User: The target is a restriction endonuclease type IV Mrr domain-containing protein from Thermoprotei.

Target sequence: MVWTWTARKIAKLIRENGVLGKIASLYVASGHAVTLNVKVGEHRVDIVASKDNVKYAIKTHLTSNPVTPKEVEEIANASSKFNAKPTLLIYGSAKIPEETLSKAKELGVKLKRVRKITLTPH

Starting minibinder: SDEELYRALRAKGRRPENIAIARILLMRNLERGLAQLSDDEEDREMERRIRRFIRILEPAIRRILSQ

The two are predicted to dock like this:
């Protein structure tokens, strides 16, 4: 019974929110409550996921441009505003320069990668 | 293959249940593409829970396709 509700929630996320919905669905499937397109003061966070009283603030990198230290700084800053753990999620094969890796380690930002998929529903 | 399963589920019509399960095949493809750039227990646990959820759906997929 619970898996049917979860499956329907995932289907709605994917149907309505494109790549962000697909990424958020991974968090739902692992037991998180998710909210998309969250404004925190003057910052924007693409996904907020929460489980067991822990919040994750997730910003996505959807282009092929190299991942920048500024993107890392932005999610770190936004996440601190509401006590969330920052994640920068790279969708695809974008390069992560050494200065970006160093900034992520300095600020405690988790870096994740998801390869692009080819199967697309309507 | 997942593409074949997706097409078969879509052919069963537009029932919300069939659509939901078809879209979860997309999630299986996303899970296969997930890579951690650091290795920690939170990420491994997340991956385990995703895989467990997808496997729970396998009987439901088979049931729909046998109808």

All structures and binding outcomes here are computed, not measured.

The first step changes the binder by p.Leu34Asp and p.Asp43Tyr. What happens?

Reply: Loop residue Leu34 grazes target Arg113 and Val114, while Asp43, in helix 3, forms salt bridges with target Lys110 and Lys112. Predicted affinity falls sharply, and no reliable binding pose emerges. Losing those bridges is a plausible cause, though either change could be responsible.

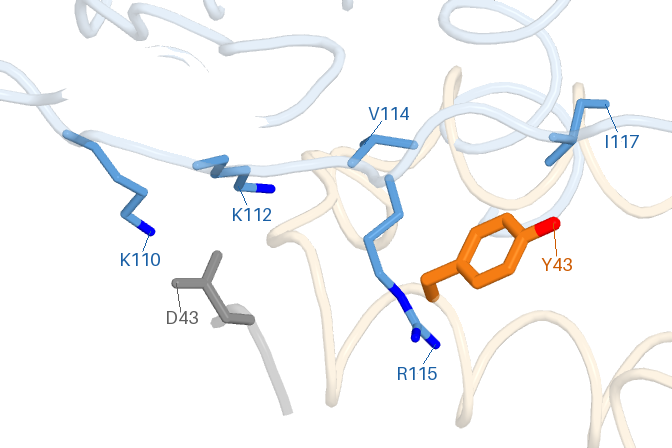
The p.Asp43Tyr change is overlaid on the earlier pose, old side chain gray and new orange, with target Lys110, Lys112 and their neighbors blue. In every panel, a dashed line is a polar contact in that particular model; the text follows the consensus of the predictions, so the two can differ.

User: What about p.Glu42Ile with p.Arg49Glu?

Reply: Both lie in helix 3. Glu42 pairs with target Lys85 and Lys110, and Arg49 rests on target Ser30, near the similarly charged Lys51. The predicted effect is strongly negative. The binder has no dependable placement, perhaps because isoleucine cannot pair with the lysines, but this step does not separate the changes.

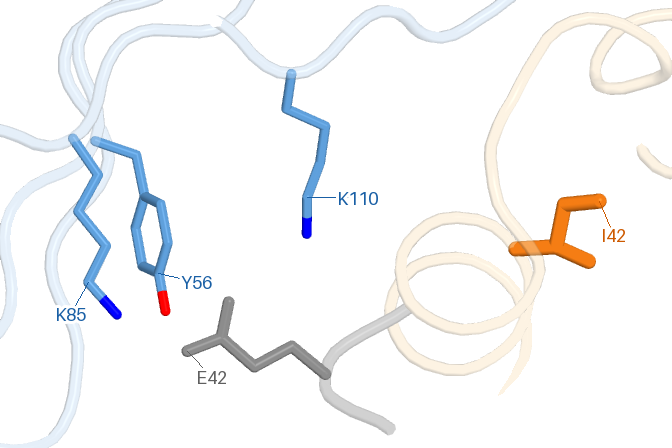
Here p.Glu42Ile is superimposed on the earlier pose beside target Tyr56, Lys85 and Lys110.

User: And p.Leu30Phe with p.Glu42Tyr?

Reply: Leu30, in helix 2, lies against target Lys22 and Leu26, and Glu42 bridges to target Lys85 and Lys110. This variant is predicted to bind far worse, with an uncertain pose. Crowding by the phenylalanine ring and loss of the negative charge could each contribute.

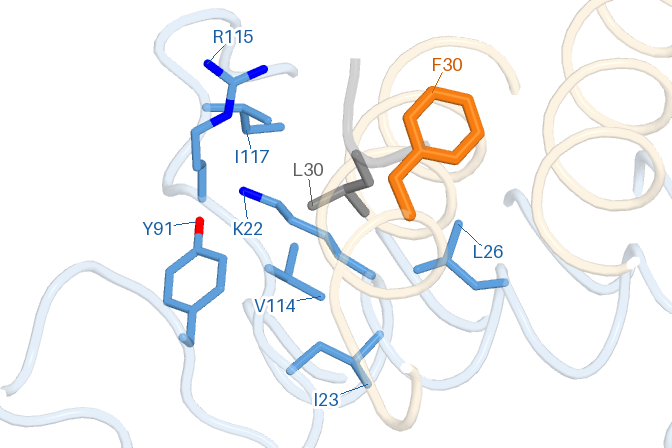
An overlay on the earlier pose shows p.Leu30Phe among target residues including Lys22, Leu26 and Val114.

User: How do p.Asp43Ser and p.Leu57Ile fare?

Reply: Asp43 pairs with target Lys110 and Lys112, while Leu57, further along helix 3, touches target Trp3. The pair is predicted to be neutral and is not kept. Ser43 hydrogen-bonds to Lys112, Ile57 still meets Trp3, and binder Ile21 joins it there. A small polar residue therefore seems tolerable at 43, at least in this combination.

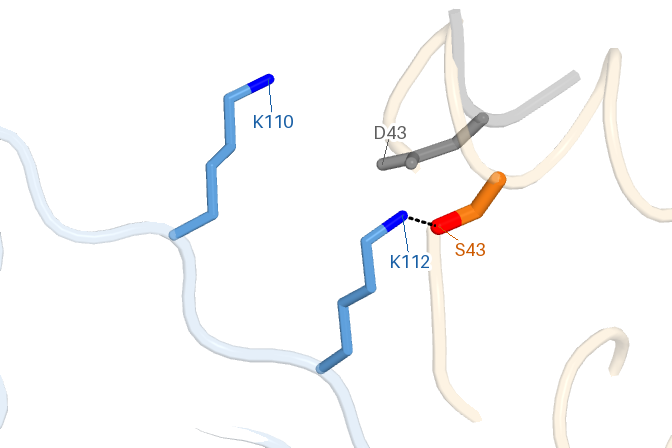
The p.Asp43Ser change appears with target Lys110 and Lys112.

User: What does p.Glu42Lys do alone?

Reply: It reverses the charge that pairs with target Lys85 and Lys110. Computed binding goes down steeply, leaving no trustworthy pose. A lysine facing other lysines probably turns attraction into repulsion. This isolates position 42, and loss of its acid also fits the isoleucine and tyrosine results.

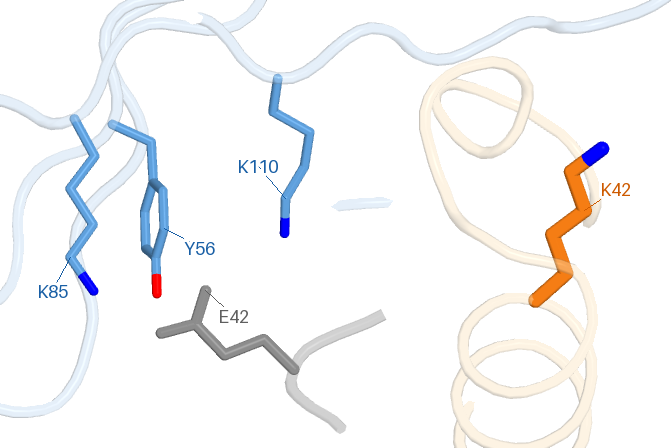
Target Tyr56, Lys85 and Lys110 surround p.Glu42Lys, overlaid on the earlier pose.

User: And p.Ile50Thr?

Reply: Ile50, in helix 3, sits against target Leu26. The change is predicted to be strongly deleterious. Thr50 contacts target Ala29 instead. Threonine is smaller and more polar, so it likely covers this hydrophobic stretch of target helix less well.

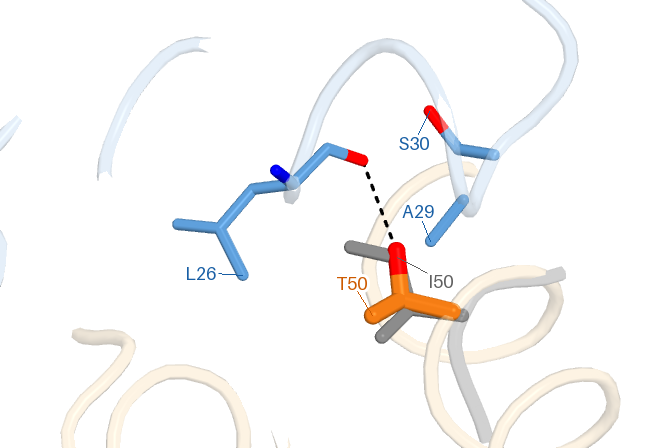
The p.Ile50Thr change is shown with target Leu26, Ala29 and Ser30.

User: What follows from p.Asp2Glu and p.Leu25Lys?

Reply: Asp2 in helix 1 and Leu25 in helix 2 each just brush target Leu119. Predicted affinity falls. Glu2 makes no lasting contact, and Lys25 only skims target Thr120 and His122. Lysine may suit the surroundings of Leu119 less than leucine does, but such faint contacts explain little.

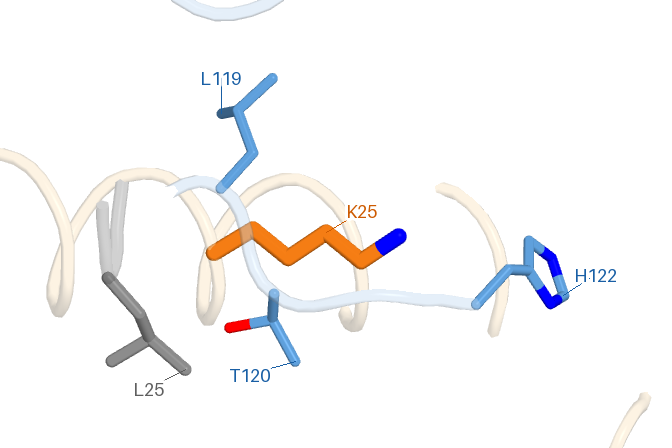
Target Leu119, Thr120 and His122 are drawn beside p.Leu25Lys.

User: How about p.Leu30Arg with p.Arg49Lys?

Reply: Leu30 touches target Lys22 and Leu26, and Arg49 touches target Ser30. The predicted effect is heavily negative. Arg30 retains only Leu26, while Lys49 stays on Ser30, still near target Lys51. Binder Glu17 gains a salt bridge to target Arg8, but binder Asn29 and Phe53 lose target Ile117 and Ala7, respectively. A positive charge near Lys22 may disturb the fit, although neither change is tested alone.

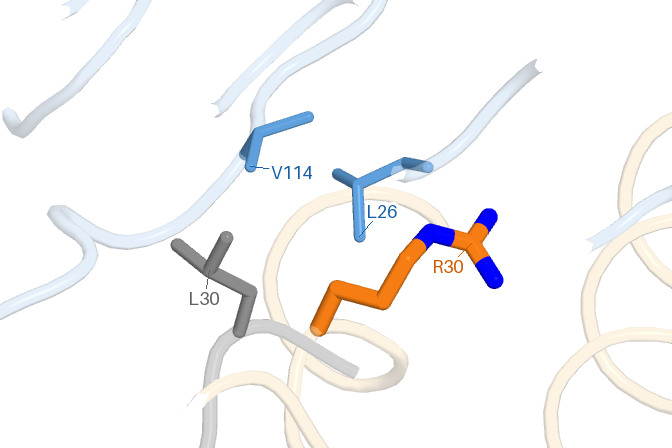
The p.Leu30Arg change appears with target Leu26 and Val114, the old binder overlaid on the new pose.

User: What about p.Gly33Tyr and p.Asp40Gln?

Reply: Both are in the loop before helix 3. Gly33 makes a backbone-to-backbone hydrogen bond with target Arg115, and Asp40 forms a salt bridge with target Lys110. Computed binding goes far down, and the pose becomes unreliable. Tyrosine may not allow the backbone shape glycine adopts, and glutamine gives up the charge; either could matter.

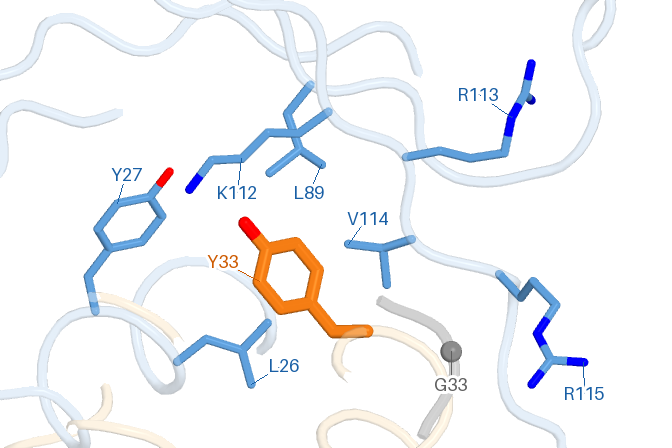
Superimposed on the earlier pose, p.Gly33Tyr lies among target residues including Leu26, Tyr27 and Arg115.

User: And p.Ile50Tyr with p.Phe53Leu?

Reply: Ile50 meets target Leu26, while Phe53, a helical turn away, nestles among target Trp3, Thr6, Ala7, Ile10 and Ala29. The variant is predicted to bind much worse and has no convincing placement. Tyrosine may be too bulky at 50, or leucine too small to replace the ring at 53.

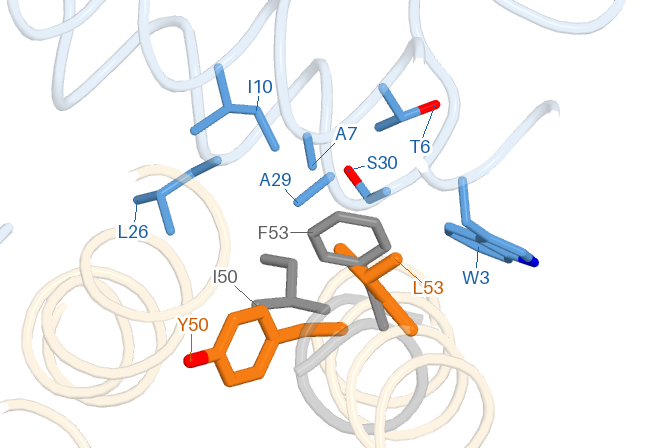
Both p.Phe53Leu and p.Ile50Tyr are shown with target residues including Trp3, Ile10, Leu26 and Ala29.

User: What do p.Glu3Ala and p.Glu31Ser do?

Reply: Glu3 in helix 1 lightly touches target Leu119, as Glu31 in helix 2 does target Leu26. Computed binding is about unchanged, so the starting sequence remains the working design. Ala3 settles against Leu119, and Ser31 stays marginal. These acids appear less important than Glu42, probably because neither forms a salt bridge with the target.

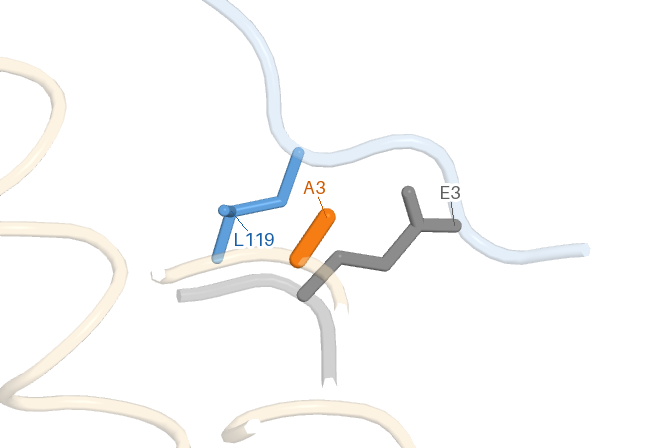
The p.Glu3Ala change is drawn next to target Leu119.

User: How does p.Met27Thr fare?

Reply: Met27, in helix 2, lies against target Ile10, Ser25 and Ala29. Predicted affinity rises, and this becomes the working design. Thr27 has no persistent target contact, so its own interactions do not explain the gain. Removing the long methionine may let helix 2 settle differently against the target.

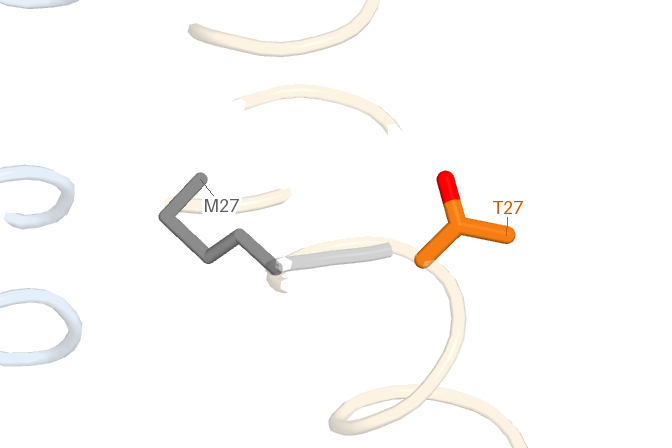
The p.Met27Thr change is shown with the old binder overlaid on the new pose and no target residue near enough to draw.

User: With Thr27 in place, what does p.Arg49Glu do?

Reply: Arg49 rests on target Ser30, close to the positive Lys51. The predicted effect is strongly negative. Glu49 keeps the Ser30 contact and removes the like-charge pairing, but binder Tyr6 loses its hydrogen bond to the backbone of target His122. Local charge would suggest a gain, so the contacts at 49 do not account for this.

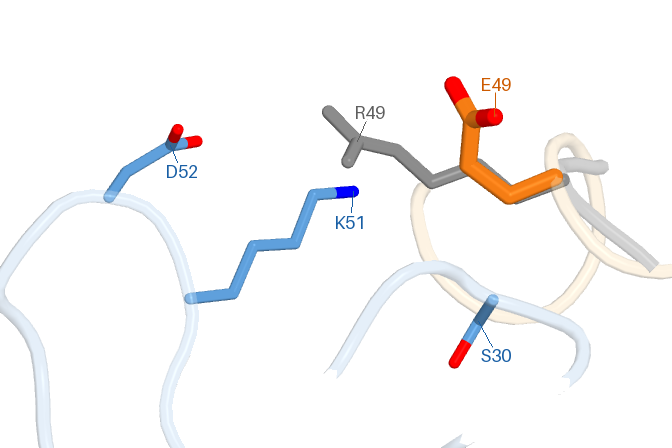
Target Ser30, Lys51 and Asp52 are drawn around p.Arg49Glu.

User: And p.Gln36Tyr?

Reply: Loop residue Gln36 leans on target Arg115. The change is predicted to be highly deleterious. Tyr36 finds no stable partner. Binder Leu37 gains target Ile96, but hydrogen bonds from binder Arg32 to target Arg115 and from binder Tyr6 to target His122 disappear. The ring may unsettle the loop's fit along the target.

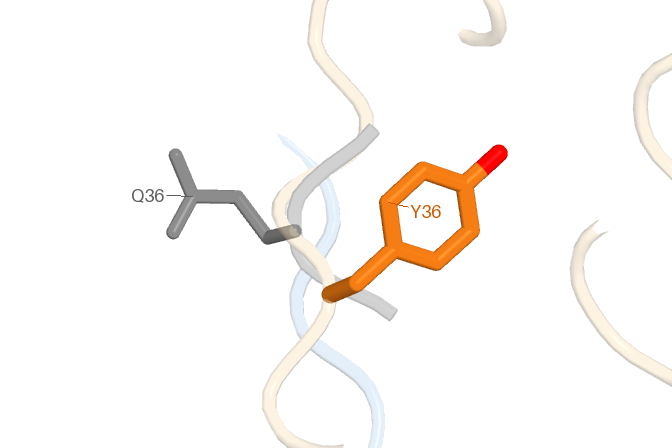
With the old binder overlaid on the new pose, p.Gln36Tyr has no target residue close enough to show.

User: What about p.Arg28Gln with p.Ala35Phe?

Reply: In the working design, Arg28 of helix 2 touches target Ile117 and hydrogen-bonds to the backbone of target Thr118; loop residue Ala35 has no consistent contact. Predicted affinity holds about level, and neither change is kept. Gln28 preserves that bond and adds another to Thr118, while Phe35 lies on target Lys112 and Val114. Binder Arg14 and Leu25 gain target Arg15 and Ile117, respectively, but binder Arg32 loses its bond to target Arg115 and sits near its like charge. Gains and losses may cancel.

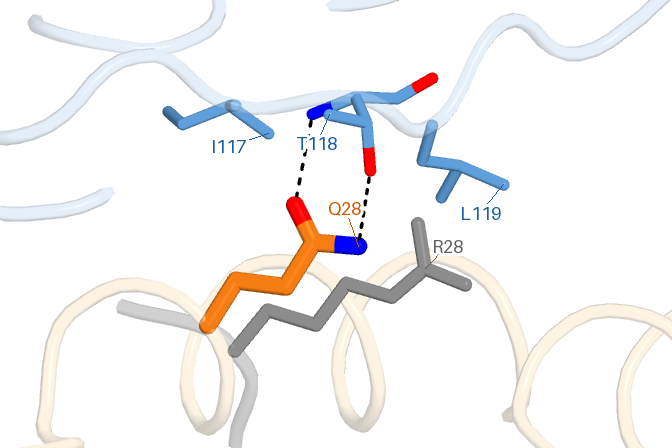
The p.Arg28Gln change appears with target Ile117, Thr118 and Leu119.

User: How does p.Arg49Gln do?

Reply: It replaces the arginine on target Ser30, near Lys51, with an uncharged side chain. The variant is predicted to bind worse. Gln49 still touches Ser30, but binder Tyr6 and Arg32 lose their hydrogen bonds to target His122 and Arg115. As with glutamate, relieving the repulsion seems insufficient, and the cost may lie elsewhere in the interface.

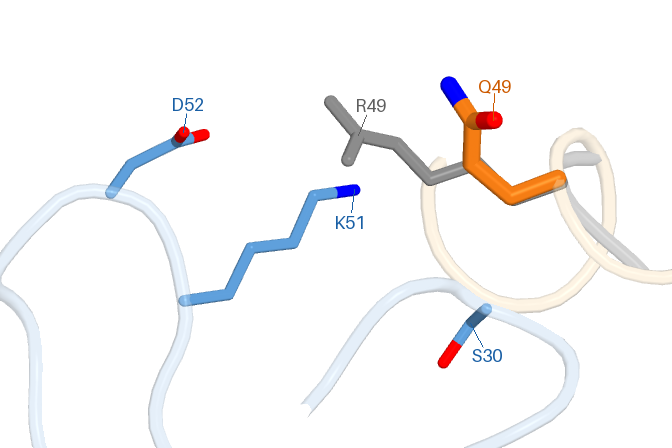
Target Ser30, Lys51 and Asp52 accompany p.Arg49Gln.

User: And p.Ala35Phe together with p.Arg49Glu?

Reply: Ala35 lacks a regular partner, and Arg49 sits on target Ser30 near Lys51. Computed binding goes up, and both changes enter the working design. Phe35 covers target Lys112 and Val114, while Glu49 keeps Ser30 without the like charge. Binder Gln36 gains packing and a backbone-to-backbone hydrogen bond with target Arg113, and binder Leu37 reaches target Ile96, though binder Met46 leaves target Leu26.

Since p.Arg49Glu alone is predicted to be strongly deleterious, Phe35 makes the difference in this background, perhaps by securing the loop against the target strand. Yet its predicted effect alongside Gln28 is neutral, so the benefit seems to depend on context.

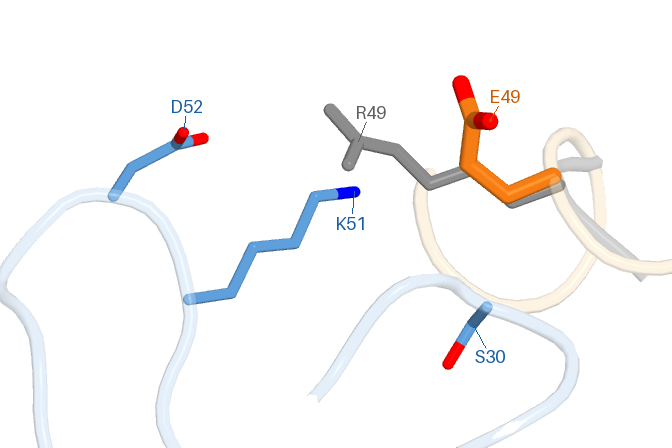
The p.Arg49Glu change is shown beside target Ser30, Lys51 and Asp52.

User: Which design is best overall, and what does this target want?

Reply: The best carries p.Met27Thr, p.Ala35Phe and p.Arg49Glu. It is predicted to bind far better than the start, with a confidently modelled interface.

Its sequence: SDEELYRALRAKGRRPENIAIARILLTRNLERGLFQLSDDEEDREMEREIRRFIRILEPAIRRILSQ

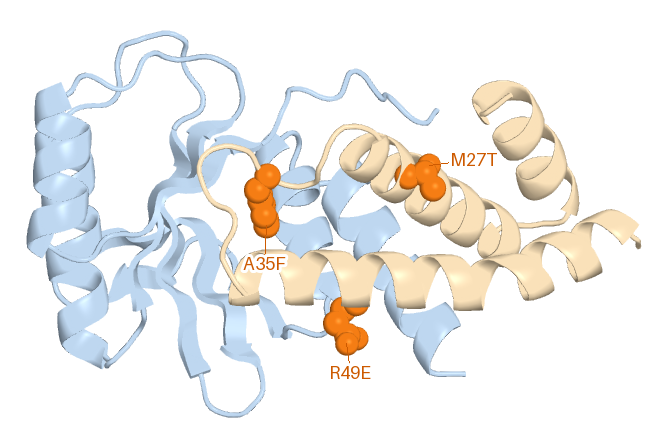
The whole complex shows the target in pale blue and the binder in pale orange, with Thr27, Phe35 and Glu49 as orange spheres.

The predictions favor acidic binder residues at 40, 42 and 43, facing target Lys85, Lys110 and Lys112. The evidence is clearest for Glu42, whereas serine appears tolerable at 43. They also favor a hydrophobic face on helix 3: Ile50 against target Leu26, Ala29 and Ser30, and Phe53, Ile56, Leu57 and Ala60 around target Trp3.

In the binder's loop, the favored arrangement has Gly33 and Gln36 hydrogen-bonding through their backbones to target Arg115 and Arg113, with Phe35 and Leu37 supplying nonpolar packing. In helix 2, threonine is preferred to methionine at 27, and in the best design binder Ile24, Leu25 and Arg28 engage the target loop from Ile117 to Leu119.

The predictions argue against lysine at 42, threonine at 50, tyrosine at 36, and glutamate or glutamine at 49 as a lone change. Phenylalanine or arginine at 30, tyrosine at 33, 43 or 50, and leucine at 53 also look unfavorable, though that evidence comes only from paired changes.